Designing an antibody against PqqA binding protein

The antibody covers a surface of PqqA binding protein, from Gammaproteobacteria, where a helix rich in acidic residues lies beside strands and loops. Charged side chains, aromatic rings and exposed backbone are all within reach.

Target sequence: MIENHHIINIAPLHRFQWEEAQQCFVILYPEGMVQLNPTAGEILRRCDGQRCVTDIVRDLQNTFPEGGNAIAADVSDFLEAAQEHGWISIK

Starting antibody Fv: VH: EVQLVQSGAEVKKPGSSVKVSCKASGGTFSRLSINWVRQAPGQGLEWMGGIDLKFGIINYAQKFQGRVTITADESTSTAYMELSSLRSEDTAVYFCARPLKSFLAGFDIWGQGTMVTVSS VL: QSVLTQPPSASGTPGLRVTISCSGSSSNIGRSDVNWYQHLPGTAPKLLIHSNNKRASGVPDRFSGSKSGTSASLAISGLQSEDEADYYCAAYDYRLSGVVFGGGTKLTVL

Computed backbone of the complex, before any changes:
């Protein structure tokens, strides 16, 4: 279970980037590529091994003030999905 | 409580494409991950790919990369799987399925299956 | 070949116990939960076991699952004639970033 104090990083052997050919954010792994929507991409770009979940939420709220309180729920939901898929590591 | 209803059987020629629909009812579509699994005659079950609608997560099995396109329309609670450049070995029953959890857990709800026959 | 290995067939005597094995690797069964499906030709597959050993809704308690290391097992006790079906194991594979199935086991009840 991911908690607010957990520090989030991209998992080993995975890379997050913008993909010009697909015009979307992607996760690259040795055997292929996973496409993501803008919401997922903006969360993942803040998973830098230095920000905890609270920091990620705060940064997103400052960047997207229209999101308000919904941002925290979206971050929580997405990070659980990302952990289940093995894209992130948690400290 | 969620029910998945698929489009009807199709007969296609080699080299063409097929698009199978999967409509969800009886629950919320926004929390669904729809996966596609096929079974060719005399063969086992084969996962083709899936889509998570909330975060736009799309995974394709490597075997189908470049030939399969999985999409969804939230307004109609419908997912689609399109397979292009059809060959005779693509003759199969195609199922859509929903995982028990919101992700890649066991598939507890299945559509009824769509027979796709590829022949000249 | 299937990523997960199952025996292609199995047989059992009514009233007795049968097991079906499923062998994988550290990238799938070693890291993720195993699910089991019962499949009767002409129908959709039915989820029997999820989360390694949890029975799906409506599944009789004579069906059980287990996992050890990179292998899993489905057990059916009190075998009945209606248990004659194809059985598949499945798991998420972190190397392939997708779901993998076993090749299936055709169970015959003699």
């Amino acid at each position: 279970m991911i908690e607010n104090h957990h520090i989030i990083n991209i998992a080993p052997l995975h890379r997050f980037q913008w993909e010009e050919a697909q015009q979307c954010f992607v996760i690259l792994y040795p055997e292929g590529m996973v496409q993501l929507n803008p919401t997922a991409g903006e969360i993942l770009r803040r998973c830098d091994g230095q920000r905890c979940v609270t920091d990620i939420v705060r940064d997103l709220q400052n960047t997207f003030p229209e999101g308000g309180n919904a941002i925290a729920a979206d971050v929580s939901d997405f990070l659980e999905a990302a952990q289940e898929h093995g894209w992130i590591s948690i400290k | 409580e969620v029910q998945l209803v698929q489009s009807g059987a199709e007969v296609k020629k080699p080299g063409s494409s097929v698009k199978v629909s999967c409509k969800a009812s009886g629950g919320t579509f926004s929390r669904l991950s729809i996966n596609w699994v096929r079974q060719a005659p005399g063969q086992g079950l084969e996962w083709m790919g899936g889509i998570d609608l909330k975060f736009g997560i799309i995974n394709y099995a490597q075997k189908f990369q470049g030939r399969v396109t999985i999409t969804a329309d939230e307004s109609t609670s419908t997912a689609y799987m399109e397979l292009s450049s059809l060959r005779s070995e693509d003759t199969a029953v195609y199922f859509c399925a929903r995982p028990l959890k919101s992700f890649l857990a066991g598939f507890d709800i299945w559509g009824q299956g769509t027979m796709v026959t590829v022949s000249s | 070949q299937s990523v997960l290995t199952q025996p292609p067939s199995a047989s059992g005597t009514p009233g007795l116990r049968v097991t079906i094995s499923c062998s994988g690797s550290s990238s799938n069964i070693g890291r993720s939960d195993v699910n089991w499906y019962q499949h009767l030709p002409g129908t959709a597959p039915k989820l029997l076991i999820h989360s390694n050993n949890k029975r799906a809704s409506g599944v009789p308690d004579r069906f059980s699952g287990s996992k050890s290391g990179t292998s899993a097992s489905l057990a059916i006790s009190g075998l009945q004639s209606e248990d004659e079906a194809d059985y598949y194991c499945a798991a998420y594979d972190y190397r392939l970033s997708g779901v993998v199935f076993g090749g299936g086991t055709k169970l015959t009840v003699l």

All structures and binding changes here come from a computational model that evaluates predicted interfaces, with nothing measured. Residues are numbered sequentially along each chain, without an antibody numbering scheme. Each round mutates the incumbent, the best design so far, and is compared with it.

Round 1. What happens on changing heavy-chain Gly56 to Met, in CDR-H2?

Prediction: The mutation is predicted to diminish binding greatly and is dropped. Glycine brushes target Gln35, Leu36 and Asn37, whereas the methionine variant cannot be placed reliably on the target. There may be no room for a long side chain.

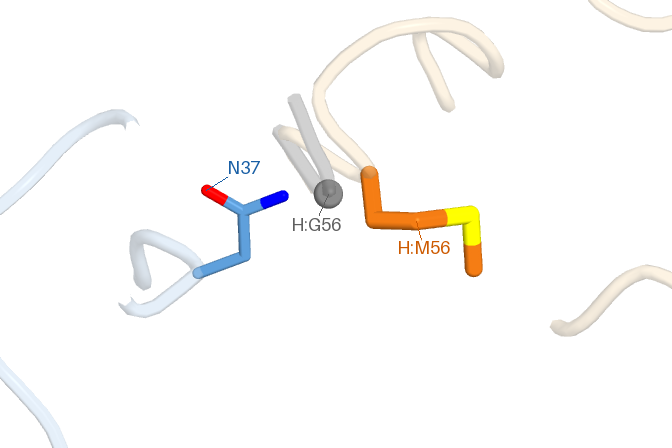
Heavy-chain Gly56 to Met near target Asn37, with the old residue gray, the new orange and the target blue. The close-ups each come from a single predicted structure, whose polar contacts are dashed; the text counts only contacts that most of the models share.

Round 2. How does heavy-chain Gly56 to Ser compare?

Prediction: Predicted affinity decreases sharply, and glycine stays. Even small, polar serine leaves the binding arrangement uncertain. The loop may need a very close approach, or backbone angles that glycine adopts most easily.

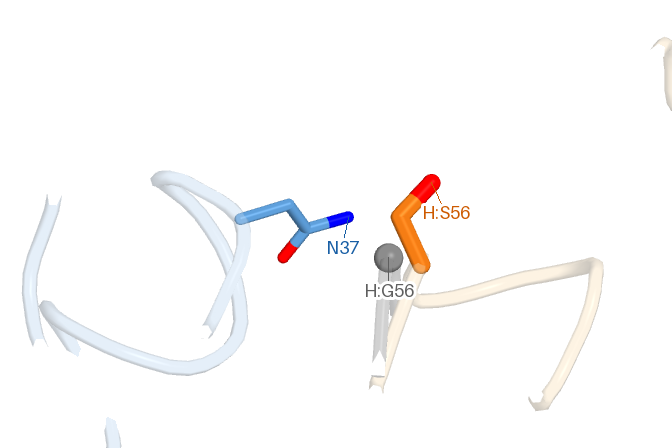
Heavy-chain Gly56 to Ser near target Asn37.

Round 3. What follows from heavy-chain Leu104 to Ile, in CDR-H3?

Prediction: This design is predicted to bind better and becomes the incumbent. Leucine only grazes target Glu84 and His85, while isoleucine rests against both. Branching nearer the backbone probably puts the same nonpolar bulk closer to the helix.

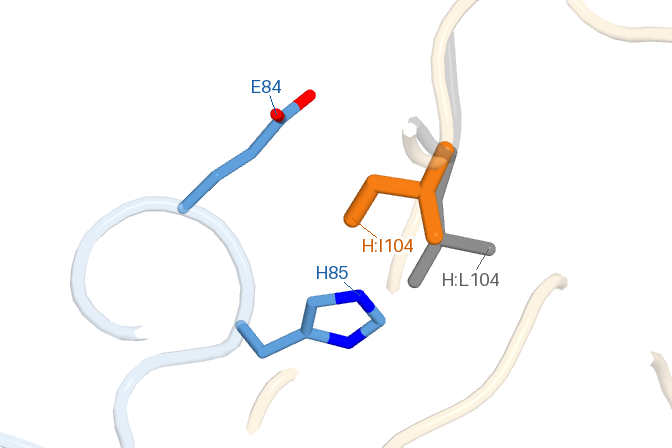
Heavy-chain Leu104 to Ile beside target Glu84 and His85.

Round 4. What does heavy-chain Gly56 to Leu do?

Prediction: The variant is predicted to bind far worse and is discarded. Glycine's light contact with the target gives way to an unreliable placement, as with methionine and serine, suggesting that the obstacle is having a side chain at all.

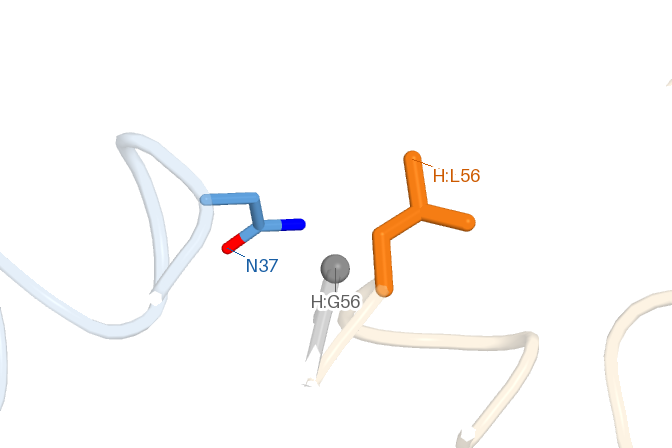
Heavy-chain Gly56 to Leu near target Asn37.

Round 5. How does heavy-chain Ile104 to Lys fare?

Prediction: Predicted affinity is about unchanged, so isoleucine stays. Lysine still lies against target Glu84 but loses His85. Its positive charge near the acidic helix might compensate, though no salt bridge appears.

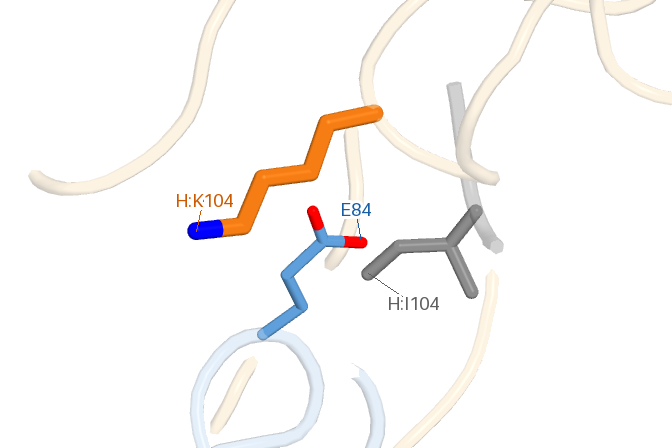
Heavy-chain Ile104 to Lys beside target Glu84, with the old binder superimposed on the new pose.

Round 6. What is the effect of heavy-chain Ile57 to Val, in CDR-H2?

Prediction: Predicted affinity decreases, and the incumbent stands. Both residues lean on target Trp87. Valine is a carbon shorter, but the contacts do not explain the loss.

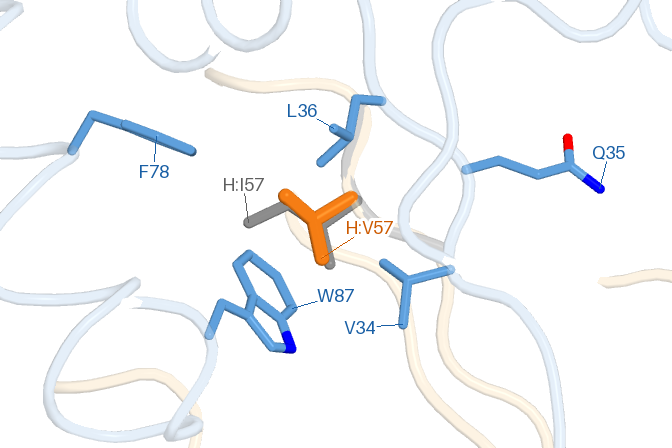
Heavy-chain Ile57 to Val among target Val34, Gln35, Leu36, Phe78 and Trp87.

Round 7. What comes of combining heavy-chain Ser102 to Arg, in CDR-H3, with light-chain Leu96 to Met and Ser97 to Gly, in CDR-L3?

Prediction: Together they are predicted to boost binding, and all are carried forward. Where Ser102 has no lasting contact, Arg102 forms salt bridges with target Asp77 and Glu80. Met96 exchanges leucine's contact with target Glu31 for a backbone hydrogen bond to target Tyr29, which Gly97 touches more lightly than serine does. Arginine plausibly suits the acidic helix, but no mutation can be credited alone.

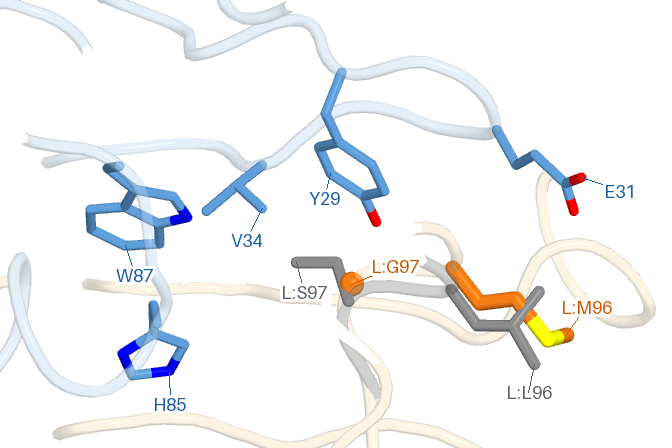
Light-chain Leu96 to Met and Ser97 to Gly with target Tyr29, Glu31, Val34, His85 and Trp87.

Round 8. What happens with heavy-chain Asp52 to Ile, in CDR-H2?

Prediction: Predicted affinity increases, giving a new incumbent. Aspartate has no stable target partner, while isoleucine skims target Ala81 and His85. Heavy-chain Arg31 and Phe103 gain contact with target Glu80, and Phe103 adds a backbone hydrogen bond to target Glu84, although heavy-chain Arg102 releases target Asp77. Removing a negative charge near the acidic helix may ease repulsion.

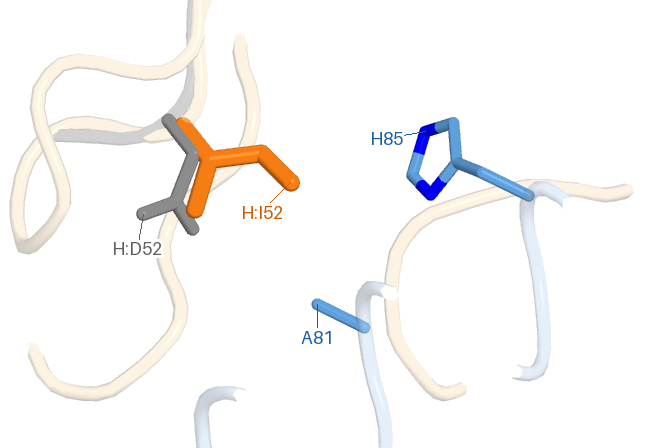
Heavy-chain Asp52 to Ile near target Ala81 and His85.

Round 9. How does light-chain Arg95 to Tyr, in CDR-L3, turn out?

Prediction: It is predicted to diminish binding, so arginine remains. Tyrosine settles against target Glu31, which arginine only brushes. Contacts elsewhere shift both ways: heavy-chain Arg102 regains its salt bridge to target Asp77, while heavy-chain Arg31 loses its bridge to target Glu80. Positive charge near Glu31 may matter more than closer packing.

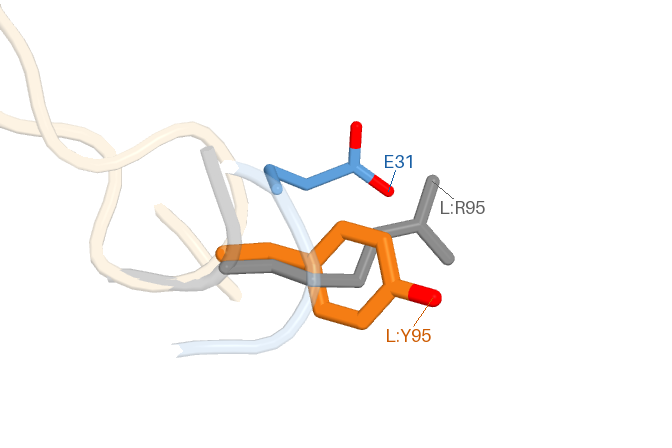
Light-chain Arg95 to Tyr beside target Glu31.

Round 10. What does heavy-chain Arg102 to His do?

Prediction: The variant is predicted to bind worse and is set aside. Arginine pairs with target Glu80 and lies along Glu84, whereas histidine only hydrogen bonds to Glu84. Heavy-chain Arg31 also loses its bridge to Glu80. A shorter, mostly neutral side chain seems a poorer match for these acids.

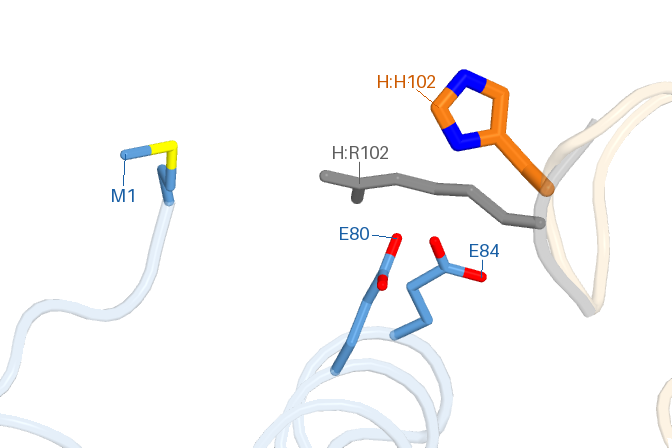
Heavy-chain Arg102 to His with target Met1, Glu80 and Glu84.

Round 11. What about heavy-chain Arg102 to Tyr?

Prediction: Predicted affinity decreases steeply, and arginine is retained. Tyrosine rests on target Asp77, giving up the Glu80 salt bridge and Glu84 contact, and light-chain Met96 loses its hydrogen bond to target Tyr29. As with histidine, a ring appears unable to replace a flexible, charged side chain.

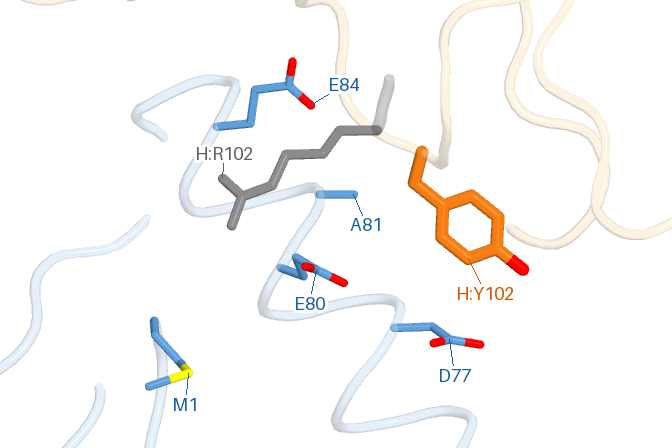
Heavy-chain Arg102 to Tyr with target Met1, Asp77, Glu80, Ala81 and Glu84.

Round 12. What is the effect of heavy-chain Ile57 to Ala?

Prediction: The mutation is predicted to boost binding greatly and joins the incumbent. Isoleucine at this stage contacts target Phe78 and Trp87, and alanine keeps only Trp87. Light-chain Arg95 gains packing against target Glu31, while heavy-chain Arg31 loses its bridge to target Glu80. Shedding the branch shared by isoleucine and valine might let the loop settle, but the contacts alone do not explain the gain.

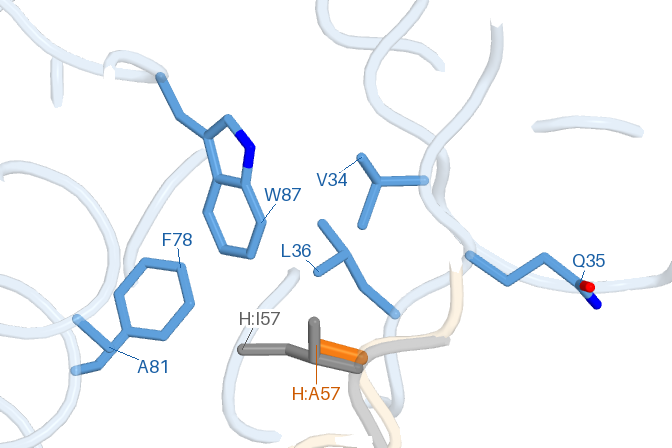
Heavy-chain Ile57 to Ala among target Val34, Gln35, Leu36, Phe78, Ala81 and Trp87.

Round 13. How does heavy-chain Arg31 to Asn, in CDR-H1, fare?

Prediction: It is predicted to bind about as well, and the incumbent stays. Asparagine gives up arginine's salt bridge, now with target Asp77, and finds no lasting contact. Light-chain Arg95 also loses a bridge to target Glu31. These particular pairings may contribute little, perhaps because water competes for the charges.

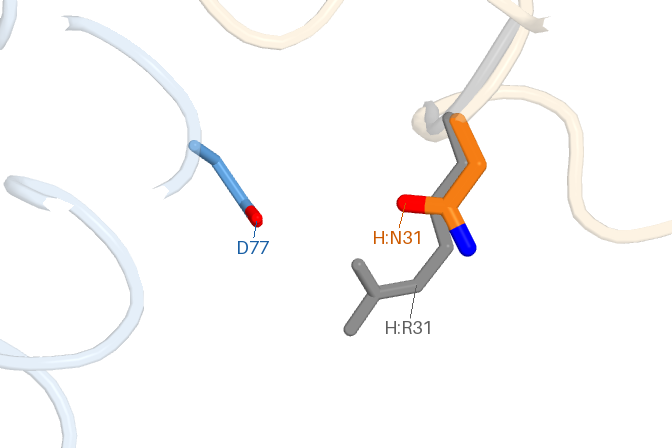
Heavy-chain Arg31 to Asn near target Asp77.

Round 14. What follows from heavy-chain Ile58 to Tyr, in CDR-H2?

Prediction: The design is predicted to bind far worse and is dropped. Tyrosine preserves the backbone-to-backbone hydrogen bond with target Gln35 and adds packing and further hydrogen bonding to it. New hydrogen bonds appear elsewhere too, so the contacts leave this result unexplained.

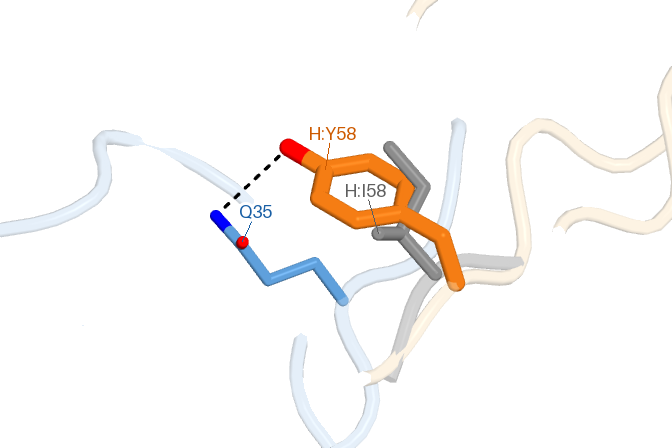
Heavy-chain Ile58 to Tyr beside target Gln35.

Round 15. What comes of combining heavy-chain Phe55 to Val, in CDR-H2, with heavy-chain Ile104 to Lys and light-chain Arg95 to Tyr?

Prediction: The set is predicted to diminish binding greatly, and none is kept. Phe55 hydrogen bonds through its backbone to target Asn37 and nestles among target Thr39, Ala40, Asp77 and Phe78, while valine reaches only target Phe78 and Ala81. Heavy-chain Lys54 loses its links to target Asn37 and Asp74, though heavy-chain Gly56 picks up Asn37. Lys104 trades packing for a hydrogen bond to the backbone of target Glu84, and Tyr95 swaps the salt bridge with target Glu31 for backbone pairing. Losing the phenyl ring is a plausible cause, but it is not isolated, and Tyr95 alone is unfavorable in round 9.

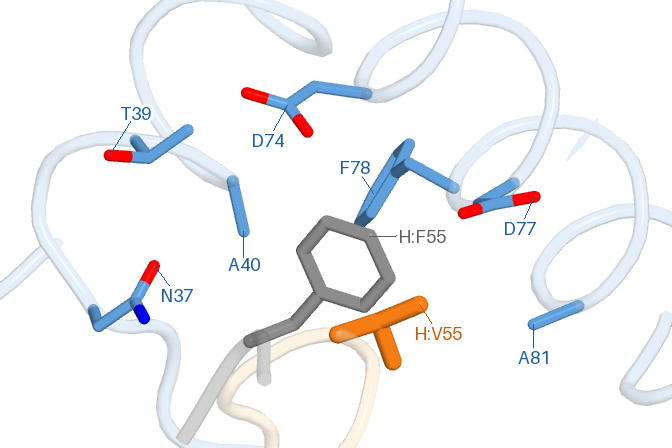
Heavy-chain Phe55 to Val among target Asn37, Thr39, Ala40, Asp74, Asp77, Phe78 and Ala81.

Round 16. What happens with heavy-chain Ala105 to Asp, in CDR-H3?

Prediction: Predicted affinity holds roughly level, and alanine stays. Neither residue consistently touches the target, so the added charge is probably too distant to matter.

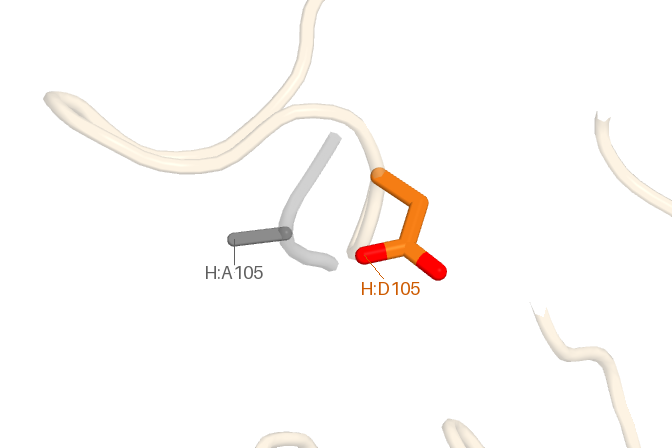
Heavy-chain Ala105 to Asp, with no target residue close enough to draw.

Round 17. How does heavy-chain Ile58 to Thr compare?

Prediction: It is predicted to leave binding about the same, so isoleucine remains. Both residues pair with the backbone of target Gln35, and threonine's similar branched shape may explain why it is tolerated where bulky tyrosine is not.

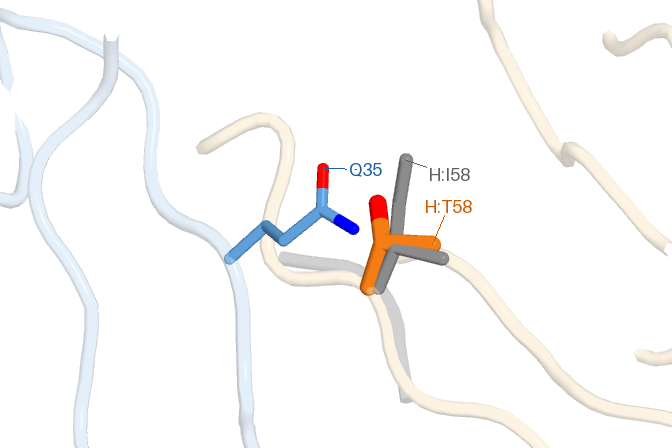
Heavy-chain Ile58 to Thr beside target Gln35.

The best design overall is the incumbent from round 12, which has a confidently modelled interface and is predicted to bind far better than the start. It carries heavy-chain Asp52 to Ile, Ile57 to Ala, Ser102 to Arg and Leu104 to Ile, plus light-chain Leu96 to Met and Ser97 to Gly.

Final antibody Fv: VH: EVQLVQSGAEVKKPGSSVKVSCKASGGTFSRLSINWVRQAPGQGLEWMGGIILKFGAINYAQKFQGRVTITADESTSTAYMELSSLRSEDTAVYFCARPLKRFIAGFDIWGQGTMVTVSS VL: QSVLTQPPSASGTPGLRVTISCSGSSSNIGRSDVNWYQHLPGTAPKLLIHSNNKRASGVPDRFSGSKSGTSASLAISGLQSEDEADYYCAAYDYRMGGVVFGGGTKLTVL

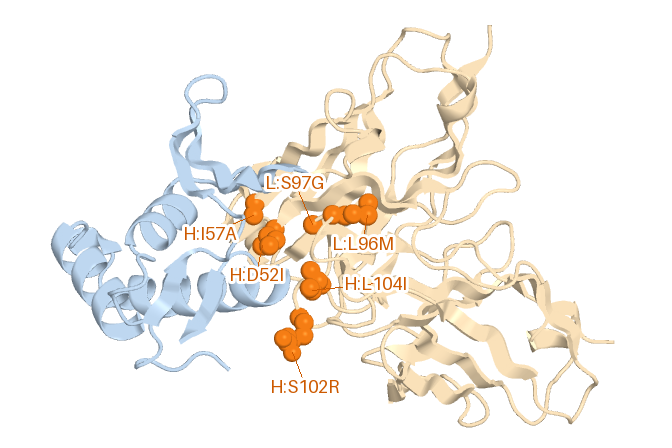
The final complex, with the target pale blue, the binder pale orange and side chains that differ from the start as orange spheres.

The predictions favor a heavy-chain CDR-H2 whose backbone pairs with target Gln35 and Asn37. In that loop they favor nonpolar Ile52 over aspartate, positive Lys54 facing target Asp74 and Asp77, aromatic Phe55 against target Phe78, glycine at 56, small Ala57 on target Trp87, and isoleucine or threonine at 58.

Along the acidic helix, they favor long, positive heavy-chain Arg102, with heavy-chain Phe103 and Ile104 covering target Ala81, Glu84 and His85, though lysine also serves at 104. Light-chain Tyr92 and Tyr94 supply rings and hydrogen bonds around target His85, while light-chain Arg95 and Met96 meet target Glu31 and Tyr29 respectively.

The predictions disfavor a side chain at heavy-chain 56, valine at heavy-chain 57, tyrosine at heavy-chain 58 or light-chain 95, and histidine or tyrosine at heavy-chain 102. Less certainly, they also argue against shrinking heavy-chain Phe55.